# Side-chain replacements in a nanobody designed against GldH

The target was the gliding motility lipoprotein GldH from Cytophagales, possibly a single domain of it: MNKSFAKMTLAFLVLSFTLASCGGSFYEKHEKVINKDDLPIWHISDVKKFTVDVKDNQAKYKLNLALRYASGVQKTNVSAYTLKLTTTTPSGKKTVKDYVIKLKDENGEFLGDPLGQIIDLMTLVEENYAFAETGKYTFEVIHNMPPNTSITGIMEAGLRIDQVENK

The starting nanobody, numbered sequentially along its chain, was: QVQLVESGGGLVQAGGSLRLSCAASGFDEKYAIMHWYRQAPGKEREWVAAIDNVFGSTHYADSVKGRFTISRDNAKNTVYLQMNSLKPEDTAVYYCNVKYREFFSPKKDYWGQGTQVTVSS

A model of the two together, with the target as the first chain:
Amino acid sequence: MNKSFAKMTLAFLVLSFTLASCGGSFYEKHEKVINKDDLPIWHISDVKKFTVDVKDNQAKYKLNLALRYASGVQKTNVSAYTLKLTTTTPSGKKTVKDYVIKLKDENGEFLGDPLGQIIDLMTLVEENYAFAETGKYTFEVIHNMPPNTSITGIMEAGLRIDQVENK
Amino acid sequence: QVQLVESGGGLVQAGGSLRLSCAASGFDEKYAIMHWYRQAPGKEREWVAAIDNVFGSTHYADSVKGRFTISRDNAKNTVYLQMNSLKPEDTAVYYCNVKYREFFSPKKDYWGQGTQVTVSS
């Protein structure tokens, strides 16, 4: 039945987006893709928005982008998705960066933690991220898969932020 | 809390049909995979069929492929196992099982109490 099980142990810290500033903040939130005719179809106008309240801008953070995807749809040789992350600081300063999220390893096996054909994948995209300001940050995520304005097979997208341990 | 209640078992002649039902509650069905397992007297529990809630993809053990059909009624939160062309070797207690996980949460695995299916010669 199921052949490929999770090769990764995922550490889950479930917190609301209102993270504490006291020596170690974790943020984790995810947003569902809009269903069309019972299919998860992610159109680039469907922006996944995350608001993170940063109290400790002296710490370093790990940023992870998370996807819940269906392996059955991935039989068409899609091995990675590019996600566009737009970050808006409390003062309104914006940055935009693309991240490549690999879905398959070098052997063509799906990455992430499967439950049947549904796979949860956490990808570390920034190891030592610094917040220049304190206050409310807005992170906006869409796919960037030109020429496609819509993709299918992604059911949820998420942002997880971990504080790097004291060093 | 998760609850799974099977029904529809009974005694049937070889070549006959039965339809099992599994009423399910207490979890977010969109992220669940519903299974049927069975256990014959003196044998280990074996997997029979599965249905994925997102795409409705179905999967079957080789021993039942072509004879059994798993389906789901989302409005009733019920999963069915249509068993046709039954054979005496299909005699077993049939168990409903759900495997599910909230996004990046630990996997959960719940079982019903089972329903007896007996196929006579």

All structures and effects on binding described here came from computation, and none was measured.

Trial 1. The CDR3 replacements F103P and F104L made predicted binding much weaker than that of the starting design. Binder F103 had packed against target H30, A66, L67, R68, D120 and E156, while binder F104 lay against target A66, D120, L121 and M122 and made a backbone hydrogen bond to D120. The variant could not be placed reliably. Proline removes the aromatic ring and restricts the backbone, a plausible cost, although the two replacements were not separated.

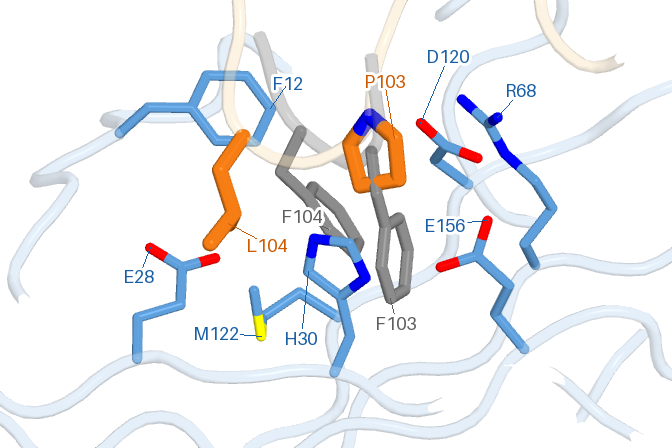
F103P and F104L laid onto the earlier pose near target H30, R68, D120 and M122, with old side chains gray, new ones orange and target residues blue. The close-ups each come from a single predicted structure, whose polar contacts are dashed; the text follows the consensus of the predictions, so the two can differ.

Trial 2. With Y31W in CDR1 and F104H and P106S in CDR3, the nanobody was expected to be a much weaker binder. Binder Y31 had touched target K32, R68 and E156 and hydrogen-bonded to E156, whereas binder P106 had no consistent partner. No dependable complex emerged. Tryptophan lacks the tyrosine hydroxyl, and histidine brings polarity beside target L121 and M122, so either could have contributed.

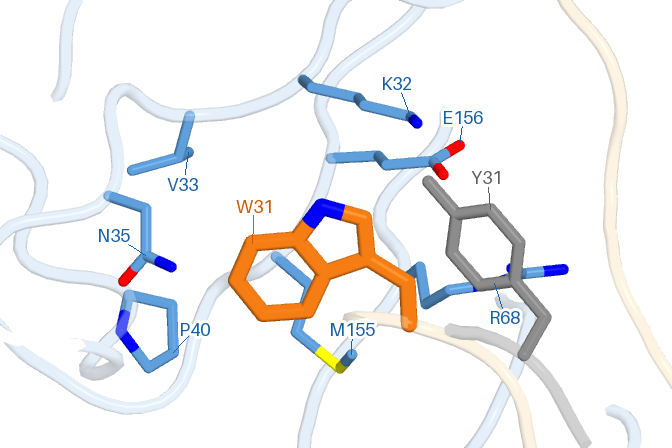
Y31W with target K32, R68, M155 and E156.

Trial 3. Predicted binding was weaker after I33R in CDR1 and H59W in CDR2. Binder I33 had rested on target L115, and binder H59 had only grazed target Q117. The new contacts were uncertain, but a charged arginine may have been a poor partner for leucine, or the larger tryptophan may have lacked room.

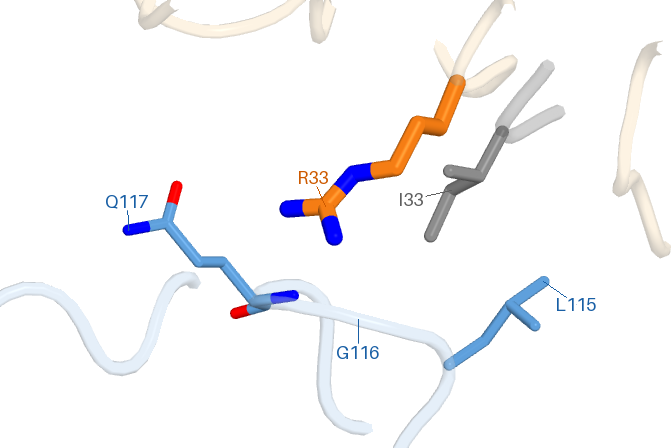
I33R with target L115, G116 and Q117.

Trial 4. F103R alone left predicted binding about the same, and the starting design was kept. In a shifted pose, the arginine exchanged the broad packing of phenylalanine for contacts with target Y27 and E156, including a salt bridge to E156. It also approached the like-charged target K29, and binder K107 lost its salt bridge to target D113 and its hydrogen bond to the target P114 backbone. The new ion pair may have roughly offset these costs.

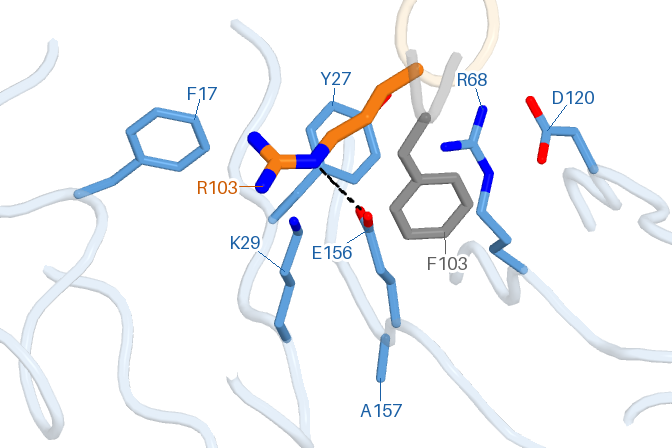
F103R with target Y27, K29, R68 and E156.

Trial 5. Combining K30R and Y31G in CDR1 with R101H in CDR3 gave far weaker predicted binding. Binder K30 had only brushed target N35 and I118. Binder R101, however, had formed salt bridges with target D113 and D120, hydrogen-bonded to the D113 backbone and lain against target L115. The variant had no reliable placement. A shorter, mostly neutral histidine probably could not bridge both acids, and glycine also removed the side chain at position 31.

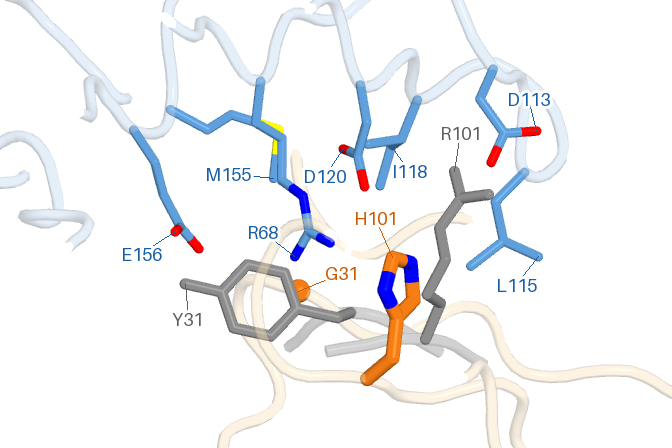
R101H and Y31G with target R68, D113, D120 and E156.

Trial 6. The single replacement R101Y was expected to yield a much weaker binder. Its contacts could not be assigned with confidence, but tyrosine, although able to pack and hydrogen-bond, has no positive charge to offer target D113 and D120. This isolated change suggested that the charge and reach of arginine mattered, despite the like-charged target R68 nearby.

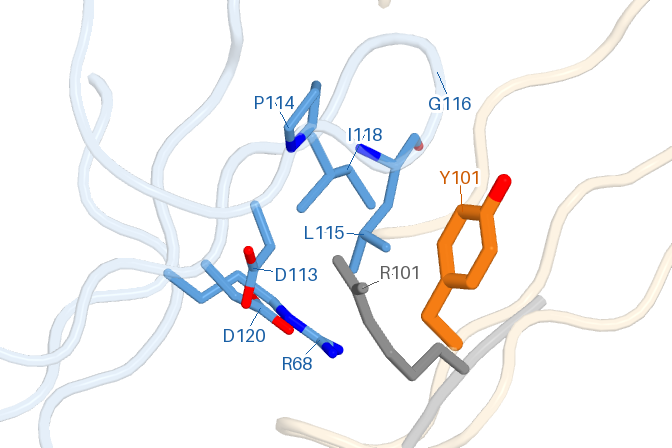
R101Y with target R68, D113, L115 and D120.

Trial 7. When R101Y was paired with F104I, predicted binding was again much weaker. No trustworthy arrangement was found. Isoleucine kept position 104 hydrophobic but did not make up for removing the arginine that paired with the target aspartates. Because R101Y was so damaging alone, the effect of F104I remained unknown.

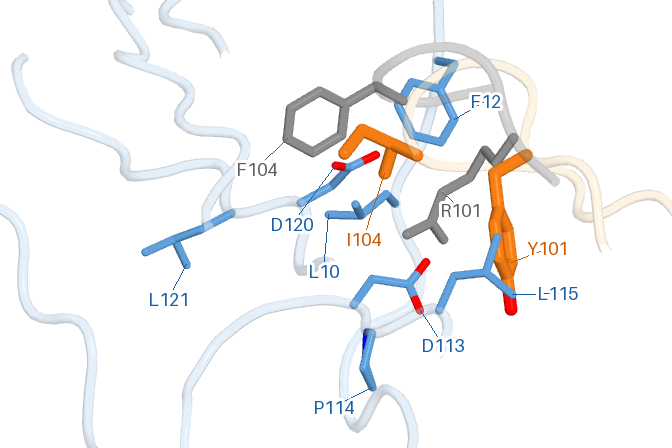
R101Y and F104I superimposed on the earlier pose near target D113, L115, D120 and L121.

Trial 8. Y31F in CDR1 and S105A in CDR3 made predicted binding stronger, and both were carried forward in the best design so far. Without its hydroxyl, the ring at binder position 31 left target K32, R68 and E156 for I118 and M155, a nonpolar pair suited to phenylalanine. Neither serine nor alanine at position 105 touched the target consistently. Binder D28 lost its salt bridge to target K32, and binder R101 its packing against target D113. The new hydrophobic contacts may have outweighed these losses, though an indirect effect of S105A on the loop was also possible.

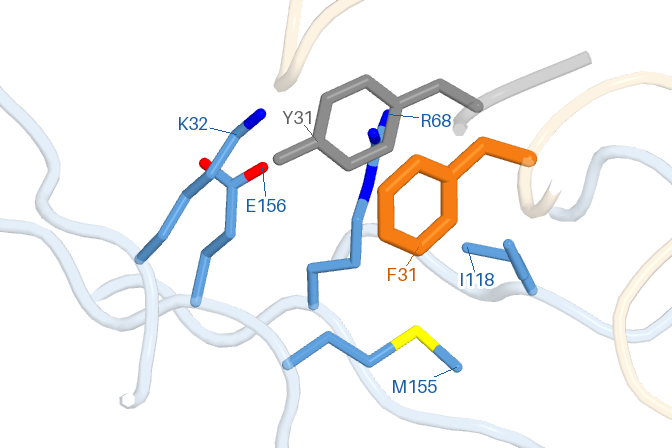
Y31F with target K32, R68, I118, M155 and E156.

Trial 9. A variant carrying V54Q in CDR2 with E102D and F103R in CDR3 was expected to be a far weaker binder than the best design so far. Binder V54 had sat against target A70, Q117, I118 and M155, and binder E102 had made a backbone hydrogen bond to target R68. The new geometry was unresolved. F103R had been neutral in the starting design, so the loss could have reflected the other replacements, their combination with it, or the changed background.

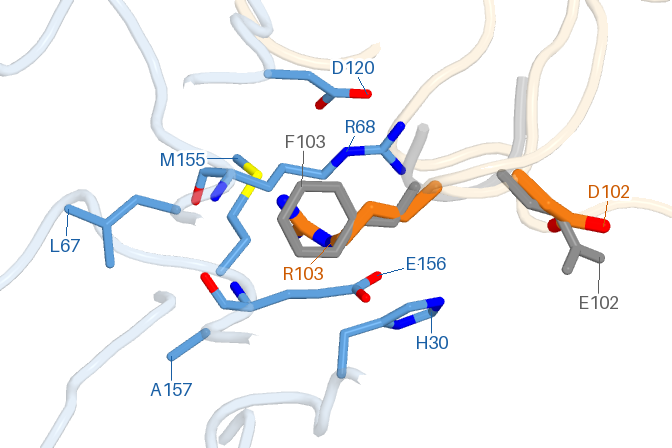
F103R and E102D overlaid on the earlier pose near target H30, R68, D120 and E156.

Trial 10. F103Y by itself led to much weaker predicted binding. Binder F103 had still occupied the strand surface formed by target H30, A66, L67, R68, D120 and E156. Tyrosine adds only a hydroxyl, which may have found neither room nor a suitable hydrogen-bond partner there. No reliable complex was available to confirm this reading.

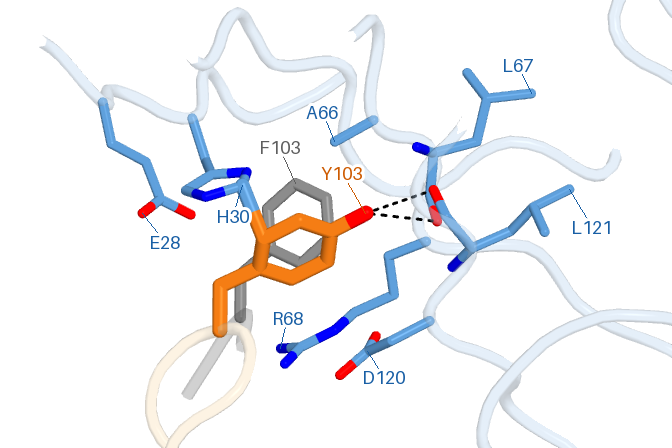
F103Y with target H30, A66, L67, R68 and D120.

Trial 11. The neighboring CDR2 replacements V54S and F55V greatly weakened predicted binding. Binder F55 had covered target G72, V73 and Q117 and made a backbone hydrogen bond to Q117, next to the largely hydrophobic contacts of binder V54. The variant's position was uncertain. Both replacements reduced nonpolar surface, which probably left this patch poorly covered.

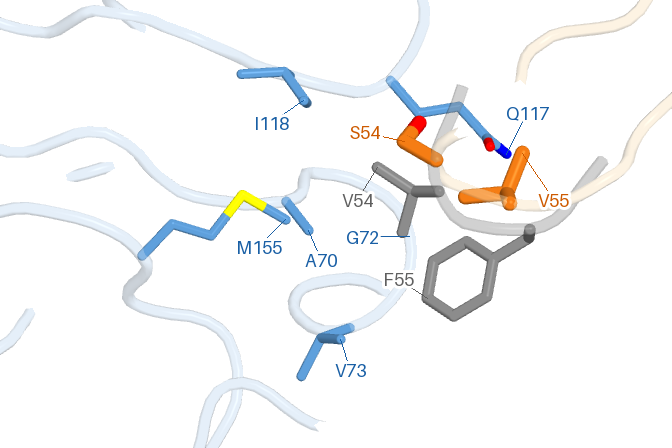
V54S and F55V laid onto the earlier pose near target A70, V73, Q117, I118 and M155.

Trial 12. With F103S and F104T, the design was expected to be a much weaker binder. The two rings had together covered target strand residues including A66, L67, L121 and M122. Small polar side chains presumably could not fill the same space, although no dependable model showed where they went.

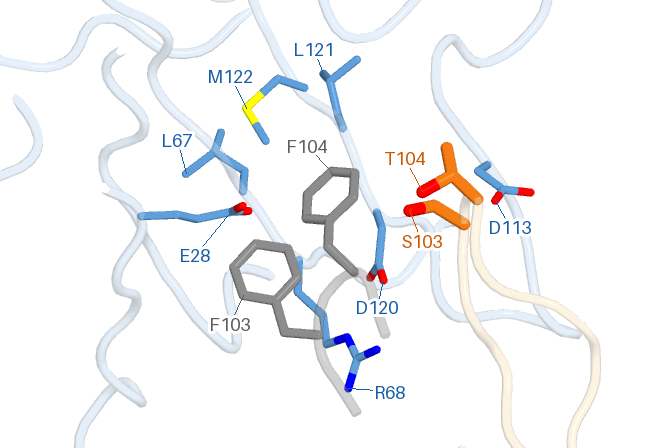
F103S and F104T superimposed on the earlier pose near target L67, R68, D120 and M122.

Trial 13. The reversion F31Y, together with D52E in CDR2 and F104L in CDR3, gave stronger predicted binding, and all three entered the best design so far. The pose shifted, and binder Y31 met target R68 and M155 where phenylalanine had met I118 and M155. Binder D52 had simply touched target Q117, whereas the longer glutamate hydrogen-bonded to its backbone. Binder L104 retained only the contact with target A66. Elsewhere, binder F55 gained target A70 and I118 but left G72, and binder S57 gained a hydrogen bond to target Q117. Binder I33 and V54 lost contact with target G116 and Q117, respectively. Better hydrogen bonding around Q117 was a plausible explanation, but no single replacement could be credited.

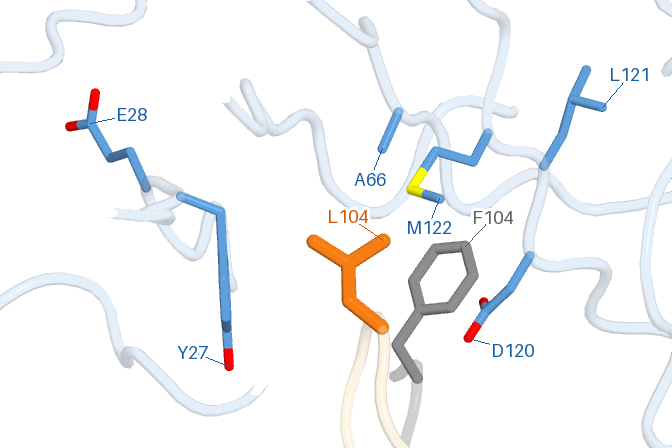
F104L with target A66, D120, L121 and M122.

Trial 14. Y31H, F55I and F103S, one in each CDR, made predicted binding far weaker. Binder Y31 had lain against target R68 and M155, binder F55 against target L39, A70, Q117 and I118, and binder F103 against target A66, L67, R68, D120, E156 and A157. The variant could not be positioned with confidence. Each replacement put a smaller side chain in place of a large ring, so packing may have suffered at any of these sites.

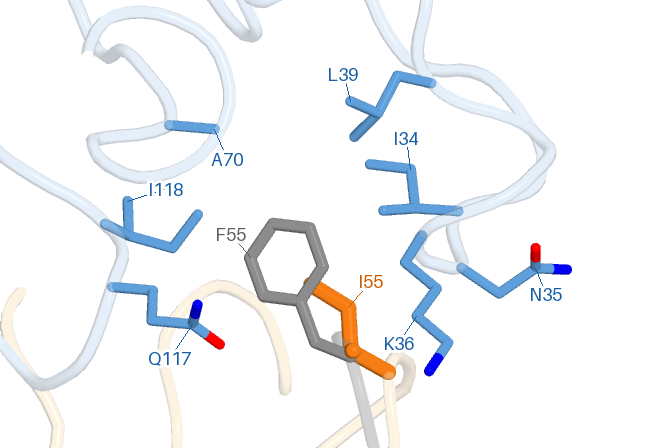
F55I overlaid on the earlier pose near target L39, A70, Q117 and I118.

Trial 15. Predicted binding was much weaker with F103G alone. Glycine removed the side chain that had spanned the target strands from A66 to E156, and no convincing complex remained. Lost packing was the likely cause, perhaps compounded by a more flexible CDR3.

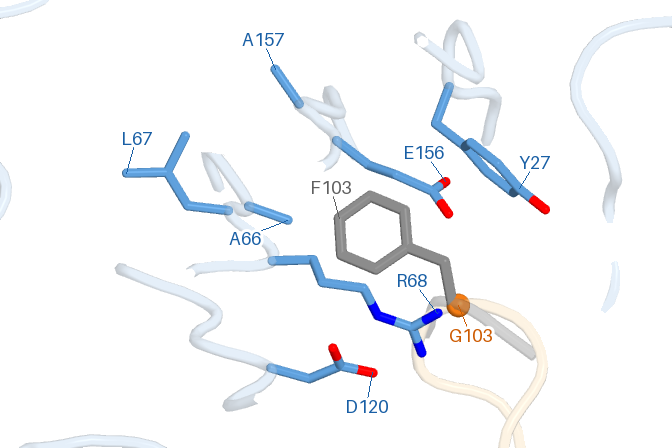
F103G laid onto the earlier pose near target A66, L67, R68, D120 and E156.

Trial 16. The CDR2 replacement V54Y was expected to produce a stronger binder, and it was kept. In the best design so far, binder V54 had made only glancing contact with target I34, N35, K36 and M155. Tyrosine packed against M155 and hydrogen-bonded to the backbone of target D38, suggesting that its length and hydroxyl reached partners that valine could not. The pose also shifted, bringing binder E52, F103 and L104 against target G116, H30 and M122, respectively.

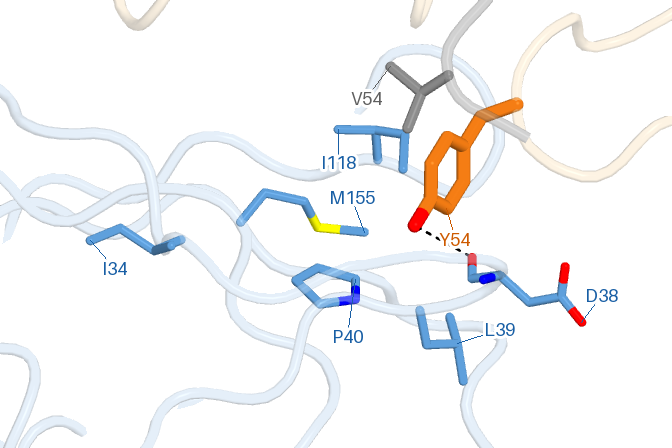
V54Y with target D38, L39, P40, I118 and M155.

The best design overall came from trial 16 and differed from the start by D52E, V54Y, F104L and S105A. It was expected to be a much stronger binder than the starting nanobody, although confidence in its modelled interface was only moderate. Its sequence was: QVQLVESGGGLVQAGGSLRLSCAASGFDEKYAIMHWYRQAPGKEREWVAAIENYFGSTHYADSVKGRFTISRDNAKNTVYLQMNSLKPEDTAVYYCNVKYREFLAPKKDYWGQGTQVTVSS

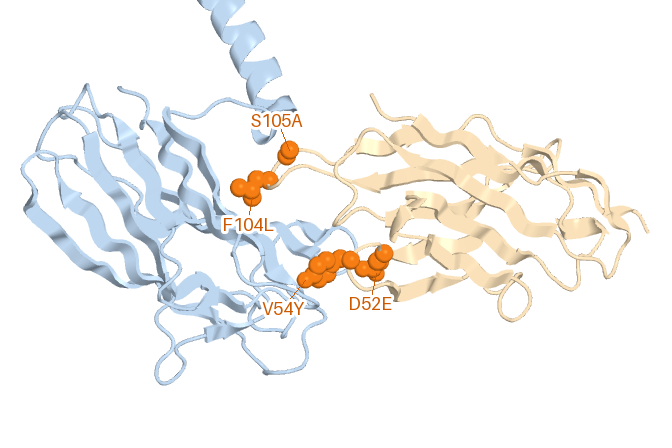
The final complex, with the target pale blue, the binder pale orange and the side chains that differ from the start shown as orange spheres.

Overall, the predictions favored a binder whose CDR3 combined positive charge with hydrophobic packing on the target strands. Binder R101 paired with target D113 and D120, supported by binder K107 at D113. Phenylalanine at binder position 103 covered the surface around target A66, L67 and R68; among its single replacements, only arginine matched it, in a different pose. Binder position 104 accommodated phenylalanine or leucine beside target A66 and M122, with a backbone hydrogen bond to target D120.

In CDR1 and CDR2, the favored designs held aromatic rings at binder positions 31 and 55 against the patch around target A70, I118 and M155, with binder I33 on target L115. Tyrosine at binder position 54 reached the target D38 backbone, while binder E52 and S57 supplied hydrogen bonds to target Q117. The predictions argued against giving up arginine at binder position 101 and against tyrosine or glycine at 103. Less directly, because the evidence came from combined replacements, they also disfavored smaller side chains at 31 and 55, arginine at 33 and polar residues at 104.